# Recognition of a ricin B lectin domain by a helical minibinder

The starting design, a helical minibinder of 89 residues, sat with its first and second helices against the strands and loops of a ricin B lectin domain-containing protein from Aspergillaceae. All structures were computer models, and effects on binding were predicted from them rather than measured.

Target sequence: MKVSAMLSLLAMHSCQALAQYLEGTYAVASAGTELYLADASGTITFKEGDPQAWFFIEADIDQYAIVNNGTNQYINCGSEEGAICSTSATAQLFLINNISGDIYTFQDPGSELLLHRNSNNQLDLSPPTPTNDESFQLTQI

Starting binder: QEEEELEEKLFEKAREITRRERRAFFSFFRKAKKEGKLDGKDDEAYEIIKNAFLEIALKGRRNTKFKDYLKDMKDILLETRELIEEIAQ

On helix 1, binder Arg22 paired with target Glu58. Binder Phe26 and Arg30, joined by Tyr46 from helix 2, gathered around target Asp60. Further along helix 2, Leu54, Ala57 and Leu58 covered a hydrophobic patch around target Ile57, flanked by polar contacts from binder Lys50 and Arg61. Each mutant was made from the incumbent, the best binder up to that point.

## 1. p.Arg22Ser and p.Phe26Val

Binder Arg22 held target Glu58 through a salt bridge and a backbone hydrogen bond, while lying against Glu58 and Ala59. Binder Phe26 rested on target Asp60. Shortening both side chains was predicted to be severely damaging, and no reliable binding pose emerged. Serine lacks arginine's charge and reach, a plausible cause, although the edits cannot be separated.

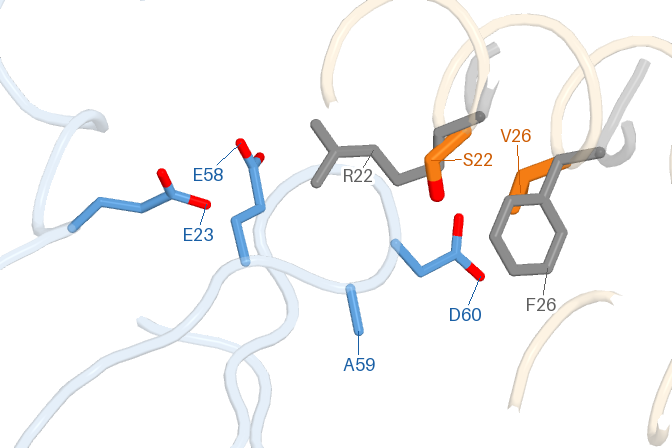
The p.Arg22Ser and p.Phe26Val mutant laid onto the incumbent's pose, with old side chains gray, new ones orange, and target Glu23, Glu58, Ala59 and Asp60 blue. These views use one predicted model apiece and draw its polar contacts as dashes; only those that persist from model to model count as bonds in the text.

## 2. p.Tyr46Met and p.Leu54Lys

Binder Tyr46 hydrogen-bonded to target Asp60, and binder Leu54 nestled among target Ile57, Ala59, Ala65 and Tyr74. This mutant came out far behind in the prediction and could not be placed with confidence. Removing the hydroxyl, bringing a charge into a nonpolar patch, or both may have been responsible.

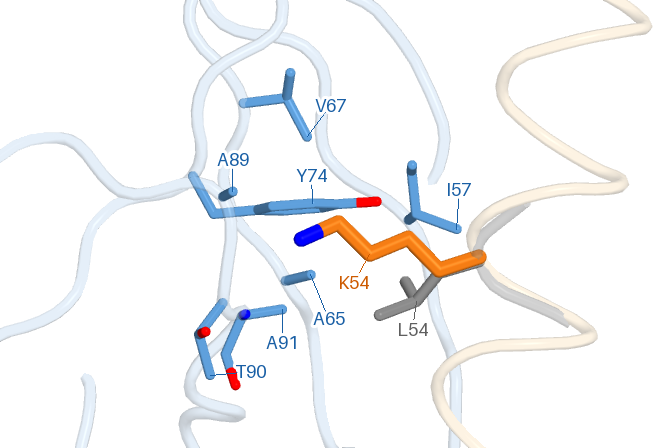
The p.Leu54Lys edit on the incumbent's pose, near target Ile57, Ala65, Val67 and Tyr74.

## 3. p.Arg22Met and p.Leu54Trp

Methionine replaced the binder arginine paired with target Glu58, and tryptophan replaced the leucine on the hydrophobic patch. Predicted binding was much weaker. The complex had no dependable arrangement, perhaps because a salt bridge was forfeited while a bulky ring crowded the patch.

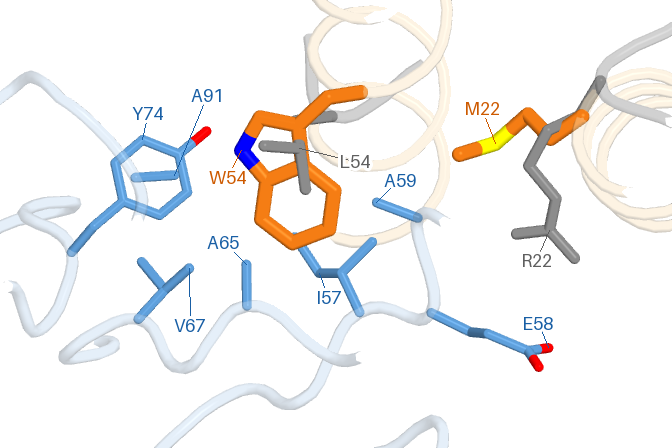
The p.Arg22Met and p.Leu54Trp edits on the incumbent's pose, with target Ile57, Glu58, Ala59 and Tyr74.

## 4. p.Arg22Thr and p.Leu58Val

Binder Arg22, the partner of target Glu58, became threonine, while binder Leu58, which covered target Phe55, Ile57 and Val67, became valine. The result was greatly inferior by the score, and its pose was uncertain. Both replacements are short, β-branched and less suited to helices, so either could have cost contact or stability.

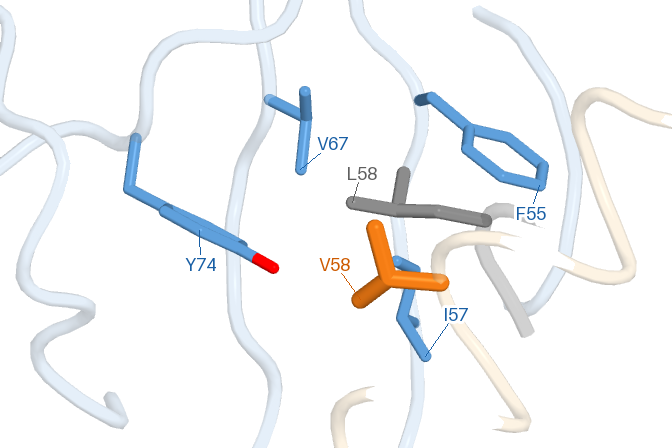
The p.Leu58Val edit on the incumbent's pose, beside target Phe55, Ile57, Val67 and Tyr74.

## 5. p.Phe26Lys

A single edit exchanged the binder ring lying on target Asp60 for lysine. It was expected to hurt badly. Lys26 did form a salt bridge with target Asp60 and a hydrogen bond to the backbone of target Ala59, but the binder moved and its Arg30 lost Asp60. The new ion pair apparently just displaced an existing one, at the price of the ring's packing.

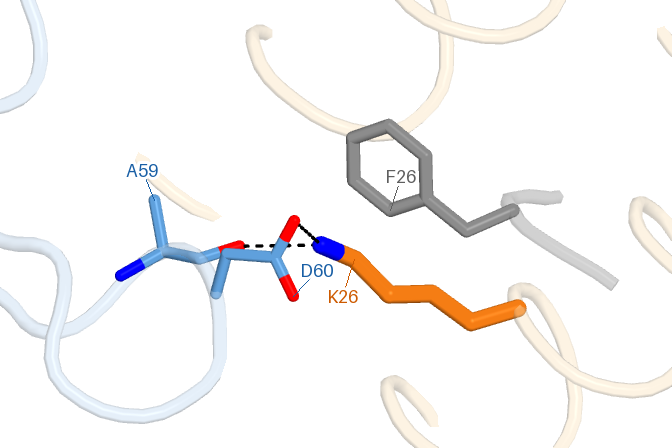
The p.Phe26Lys edit beside target Ala59 and Asp60.

## 6. p.Leu54Trp

This time tryptophan was introduced alone, at the binder position touching target Ile57, Ala59, Ala65 and Tyr74. The edit was predicted to be highly damaging, leaving no trustworthy pose. It therefore did harm even with binder Arg22 intact, probably because the indole was too large for the space that leucine filled.

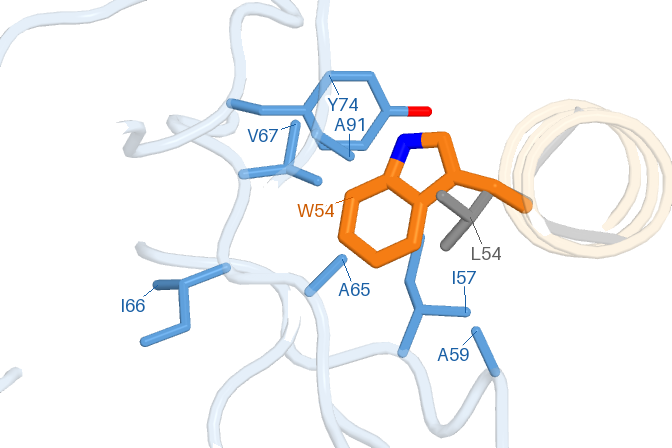
The p.Leu54Trp edit on the incumbent's pose, among target Ile57, Ala59, Ala65, Val67 and Tyr74.

## 7. p.Arg61Lys

Binder Arg61 lay against target Phe55 and hydrogen-bonded to target Asn69 and Asn72. With lysine in its place, the mutant came out ahead in the prediction and became the incumbent. In a shifted pose, Lys61 kept those contacts and added a hydrogen bond to the backbone of target Asn69. Its compact ammonium group may have fitted between the asparagines better than the broad guanidinium.

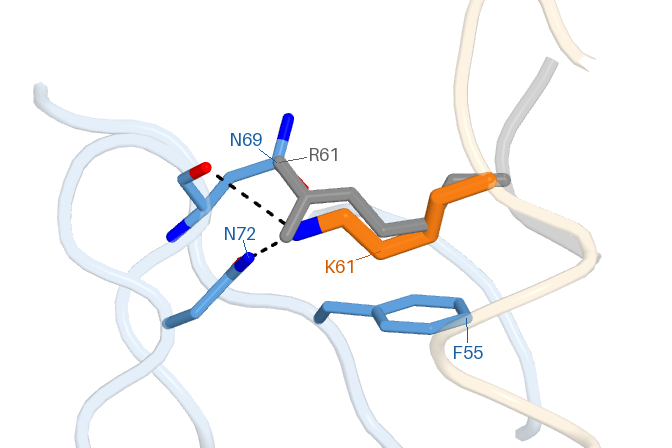
The p.Arg61Lys edit with target Phe55, Asn69 and Asn72, the old binder laid onto the new pose.

## 8. p.Phe26Thr and p.Arg30Asn

Both original binder residues engaged target Asp60, Phe26 by packing and Arg30 by a salt bridge. Predicted binding was weaker than for the Lys61 incumbent. Thr26 met target Ile61 instead, Asn30 found no lasting partner, and the repositioned binder lost the bond from Lys61 to the target Asn69 backbone. A looser hold on Asp60 was the likely cost.

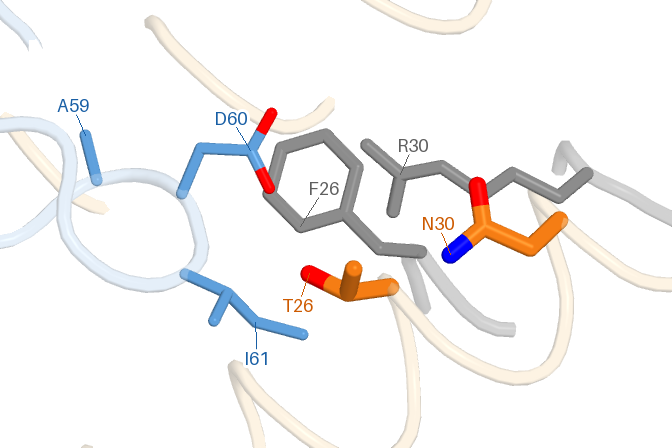
The p.Phe26Thr and p.Arg30Asn edits near target Ala59, Asp60 and Ile61.

## 9. p.Ala57Met and p.Arg62Leu

Binder Ala57 sat against target Ile57, whereas binder Arg62 only grazed target Asn72. The mutant was inferior by the score. The new residues kept those contacts, and binder Arg19 gained a salt bridge to target Glu23. However, in the altered pose binder Leu58 left target Phe55 and Ile57, and binder Lys61 lost its bond to the target backbone. Methionine may have wedged the helix away, although it was not tested alone.

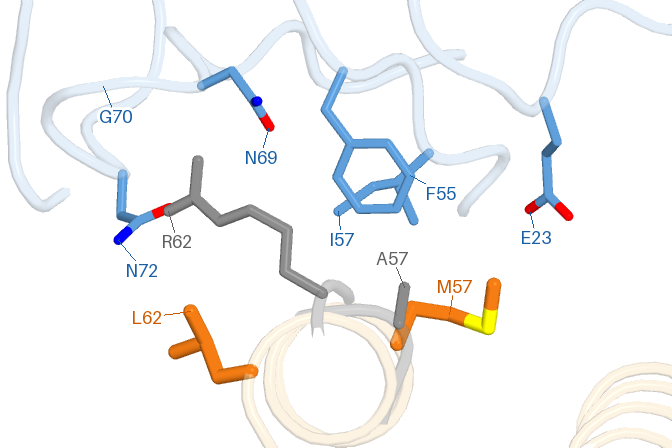
The p.Ala57Met and p.Arg62Leu edits with target Glu23, Phe55, Ile57, Asn69 and Asn72.

## 10. p.Arg22Gln and p.Lys50His

In the incumbent, Arg22 formed salt bridges with target Glu23 and Glu58. Binder Lys50 hydrogen-bonded to the backbone of target Ala91 and leaned on target Leu93. Replacing both was expected to hurt greatly, and no convincing pose was found. Glutamine is neutral and histidine usually so, suggesting that lost positive charge mattered against this acidic surface.

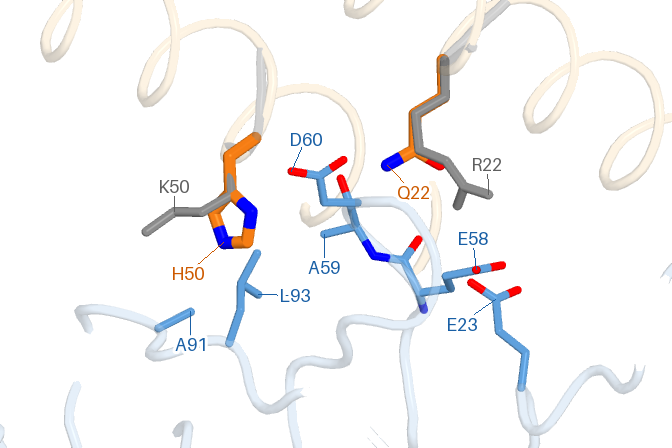
The p.Arg22Gln and p.Lys50His edits on the incumbent's pose, with target Glu23, Glu58, Ala91 and Leu93.

## 11. p.Glu16Arg

This edit reversed the charge of binder Glu16, which had no persistent target contact. The prediction put the mutant behind. Arg16 found no partner either, but the binder shifted: its Arg19 met target Leu18, while its Lys61 lost hydrogen bonds to target Asn72 and the Asn69 backbone. The harm thus seemed indirect.

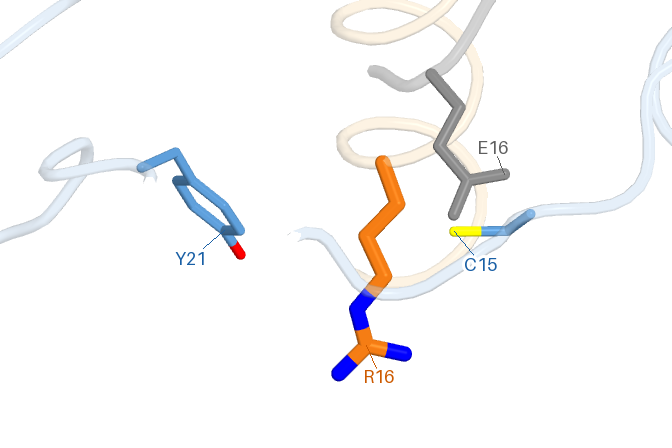
The p.Glu16Arg edit with target Cys15 and Tyr21.

## 12. p.Lys50His and p.Phe66Gly

Binder Lys50 contacted target Ala91 and Leu93, while Phe66, on the binder's third helix, had no regular part in the interface. Predicted binding became far weaker, with no reliable pose. Histidine may have failed to reach the target loop, or glycine may have loosened the binder's fold.

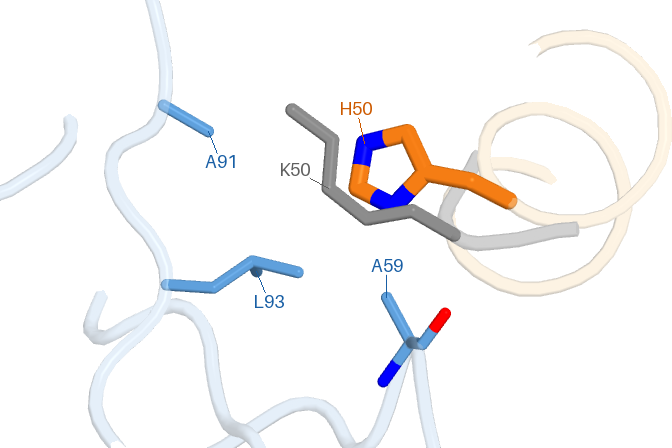
The p.Lys50His edit near target Ala59, Ala91 and Leu93.

## 13. p.Arg19Leu and p.Leu70Glu

Binder Arg19 hydrogen-bonded to target Tyr21, and binder Leu70, on helix 3, had no settled target contact. Together the edits were predicted to be very damaging. Leu19 packed against target Tyr21 and Glu58, Glu70 remained disengaged, and a change of pose took binder Arg22 off target Ala59. The lost hydrogen bond could have contributed, as could a charge disturbing the binder's own packing.

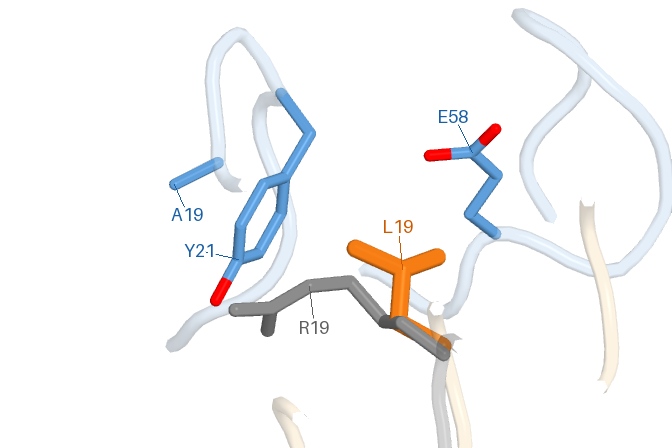
The p.Arg19Leu edit with target Ala19, Tyr21 and Glu58, the old binder laid onto the new pose.

## 14. p.Gly60Met

Binder Gly60 lay on helix 2 without consistently touching the target. Methionine was predicted to be tolerated, leaving the mutant about level, and the incumbent was retained. Met60 also stayed out of the interface, which probably explains the indifference, although the pose moved and binder Lys61 lost its bond to the target Asn69 backbone.

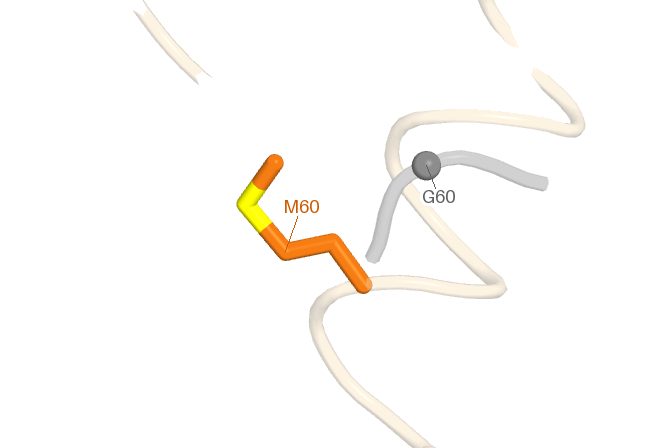
The p.Gly60Met edit, with no target residue near enough to draw.

## 15. p.Phe26Met and p.Leu58Met

Methionine replaced both binder Phe26, on target Asp60, and binder Leu58, then on target Phe55 and Ile57. The pair was predicted to be advantageous and was carried forward with Lys61. Met26 preserved the Asp60 contact, while Met58 spanned target Phe55, Ile57, Val67 and Asn72. Binder Lys61 gained packing against target Asn69, although binder Arg22 lost its salt bridge to target Glu23. Flexible nonpolar chains may have followed the surface more closely, but neither edit can be credited alone.

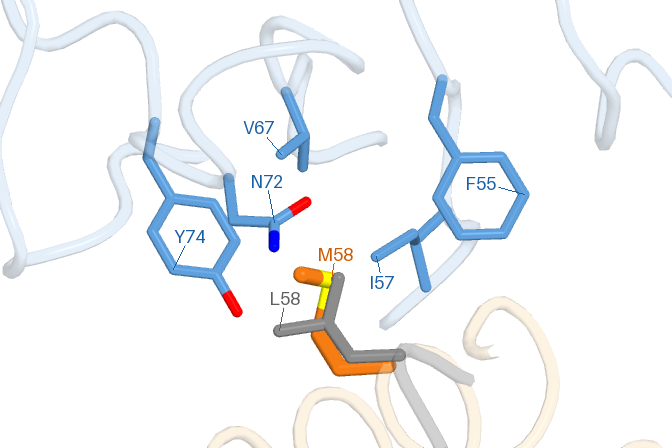
The p.Leu58Met edit among target Phe55, Ile57, Val67, Asn72 and Tyr74.

## 16. p.Ala57Gly and p.Arg62Asn

Binder Ala57 still touched target Ile57, and binder Arg62 now had no stable target contact. Superior by the score, this mutant became the incumbent. Gly57 merely brushed target Phe55 and Ile57, as Asn62 did target Asn72.

Elsewhere, binder Arg19 bonded to the target Gln20 backbone, and binder Arg22 and Phe53 settled against target Asp60 and Ala59, respectively. In exchange, binder Lys50 lost its hydrogen bond to target Ala91, and binder Leu54 and Met58 left target Tyr74 and Phe55. Removing a methyl group may have let the helices seat differently, but the mixed contact changes do not clearly explain the gain.

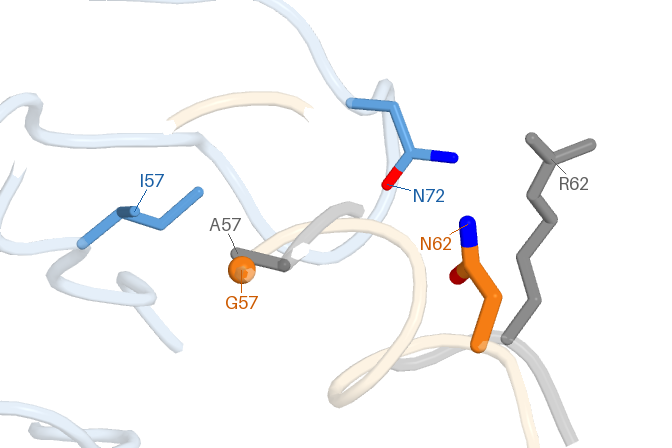
The p.Ala57Gly and p.Arg62Asn edits beside target Ile57 and Asn72.

## 17. p.Lys33Ala and p.Lys34Ala

Neither of these lysines on the binder's first helix touched the target steadily. Their replacement was expected to hurt. The alanines also stayed clear, yet binder Arg22 lost its salt bridge to target Glu58 and its packing there and on Ala59, while binder Arg23 took up the ion pair. The lysines may have supplied longer-range attraction to the acidic target.

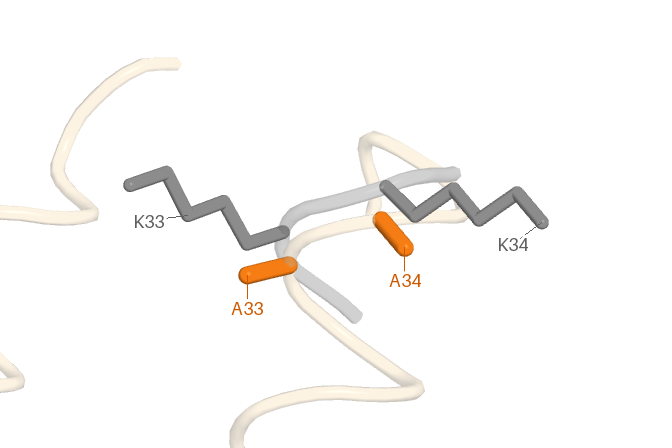
The p.Lys33Ala and p.Lys34Ala edits, the old binder laid onto the new pose, with no target residue near enough to draw.

## 18. p.Arg15Lys and p.Leu78Ala

Binder Arg15 skimmed target Tyr21, and binder Leu78, on helix 3, had no sustained target contact. Predicted binding was essentially unchanged, so the incumbent stood. Neither new residue engaged the target, and binder Arg19 lost its bond to the target Gln20 backbone, suggesting that this bond contributed little.

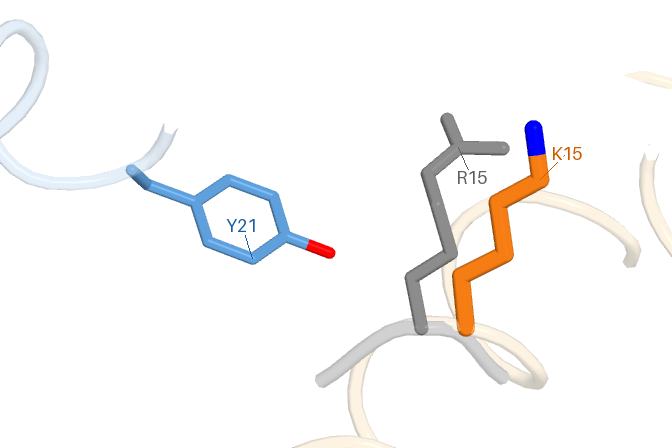
The p.Arg15Lys edit near target Tyr21.

## The resulting design

The best design was mutant 16, carrying p.Phe26Met, p.Ala57Gly, p.Leu58Met, p.Arg61Lys and p.Arg62Asn. It came out far ahead of the start in the prediction, with a confidently modelled interface.

Final binder: QEEEELEEKLFEKAREITRRERRAFMSFFRKAKKEGKLDGKDDEAYEIIKNAFLEIGMKGKNNTKFKDYLKDMKDILLETRELIEEIAQ

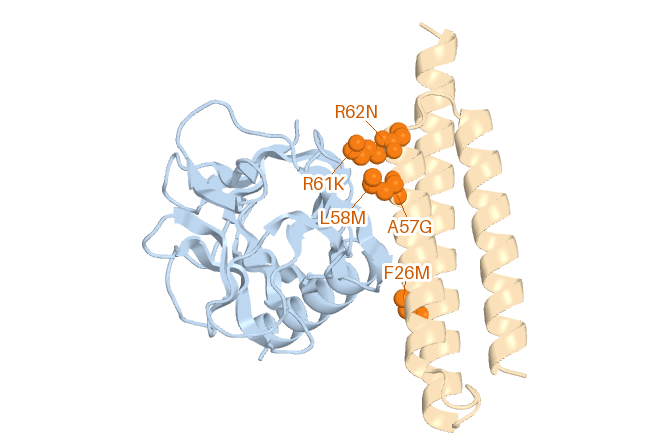
The whole final complex, with the target pale blue, the binder pale orange, and side chains that differ from the start as orange spheres.

## What this target favors

Along the target's acidic Glu58 and Asp60, the predictions favored long basic side chains mixed with nonpolar packing. In the final model, binder Arg19 and Arg22 paired with Glu58, while binder Arg30 and Tyr46 held Asp60. Every mutant lacking Arg22 fell far behind, although each carried a second edit. Binder position 26 did best with methionine or phenylalanine, and lysine there was damaging despite its salt bridge.

Over the patch around target Ile57, the favored binder had leucine at 54, methionine at 58 and a very small residue at 57, with glycine tested only alongside Asn62. Lysine was preferred to arginine at binder position 61, facing target Asn69 and Asn72. Binder Lys50, against target Leu93, also appeared worth keeping, on the evidence of paired edits.

The predictions argued against tryptophan at binder position 54 and, less directly, against charge there, bulk at 57 or a shortened side chain at 58. They also called for care with charges outside the interface, since both adding arginine at 16 and removing the lysines at 33 and 34 weakened predicted binding.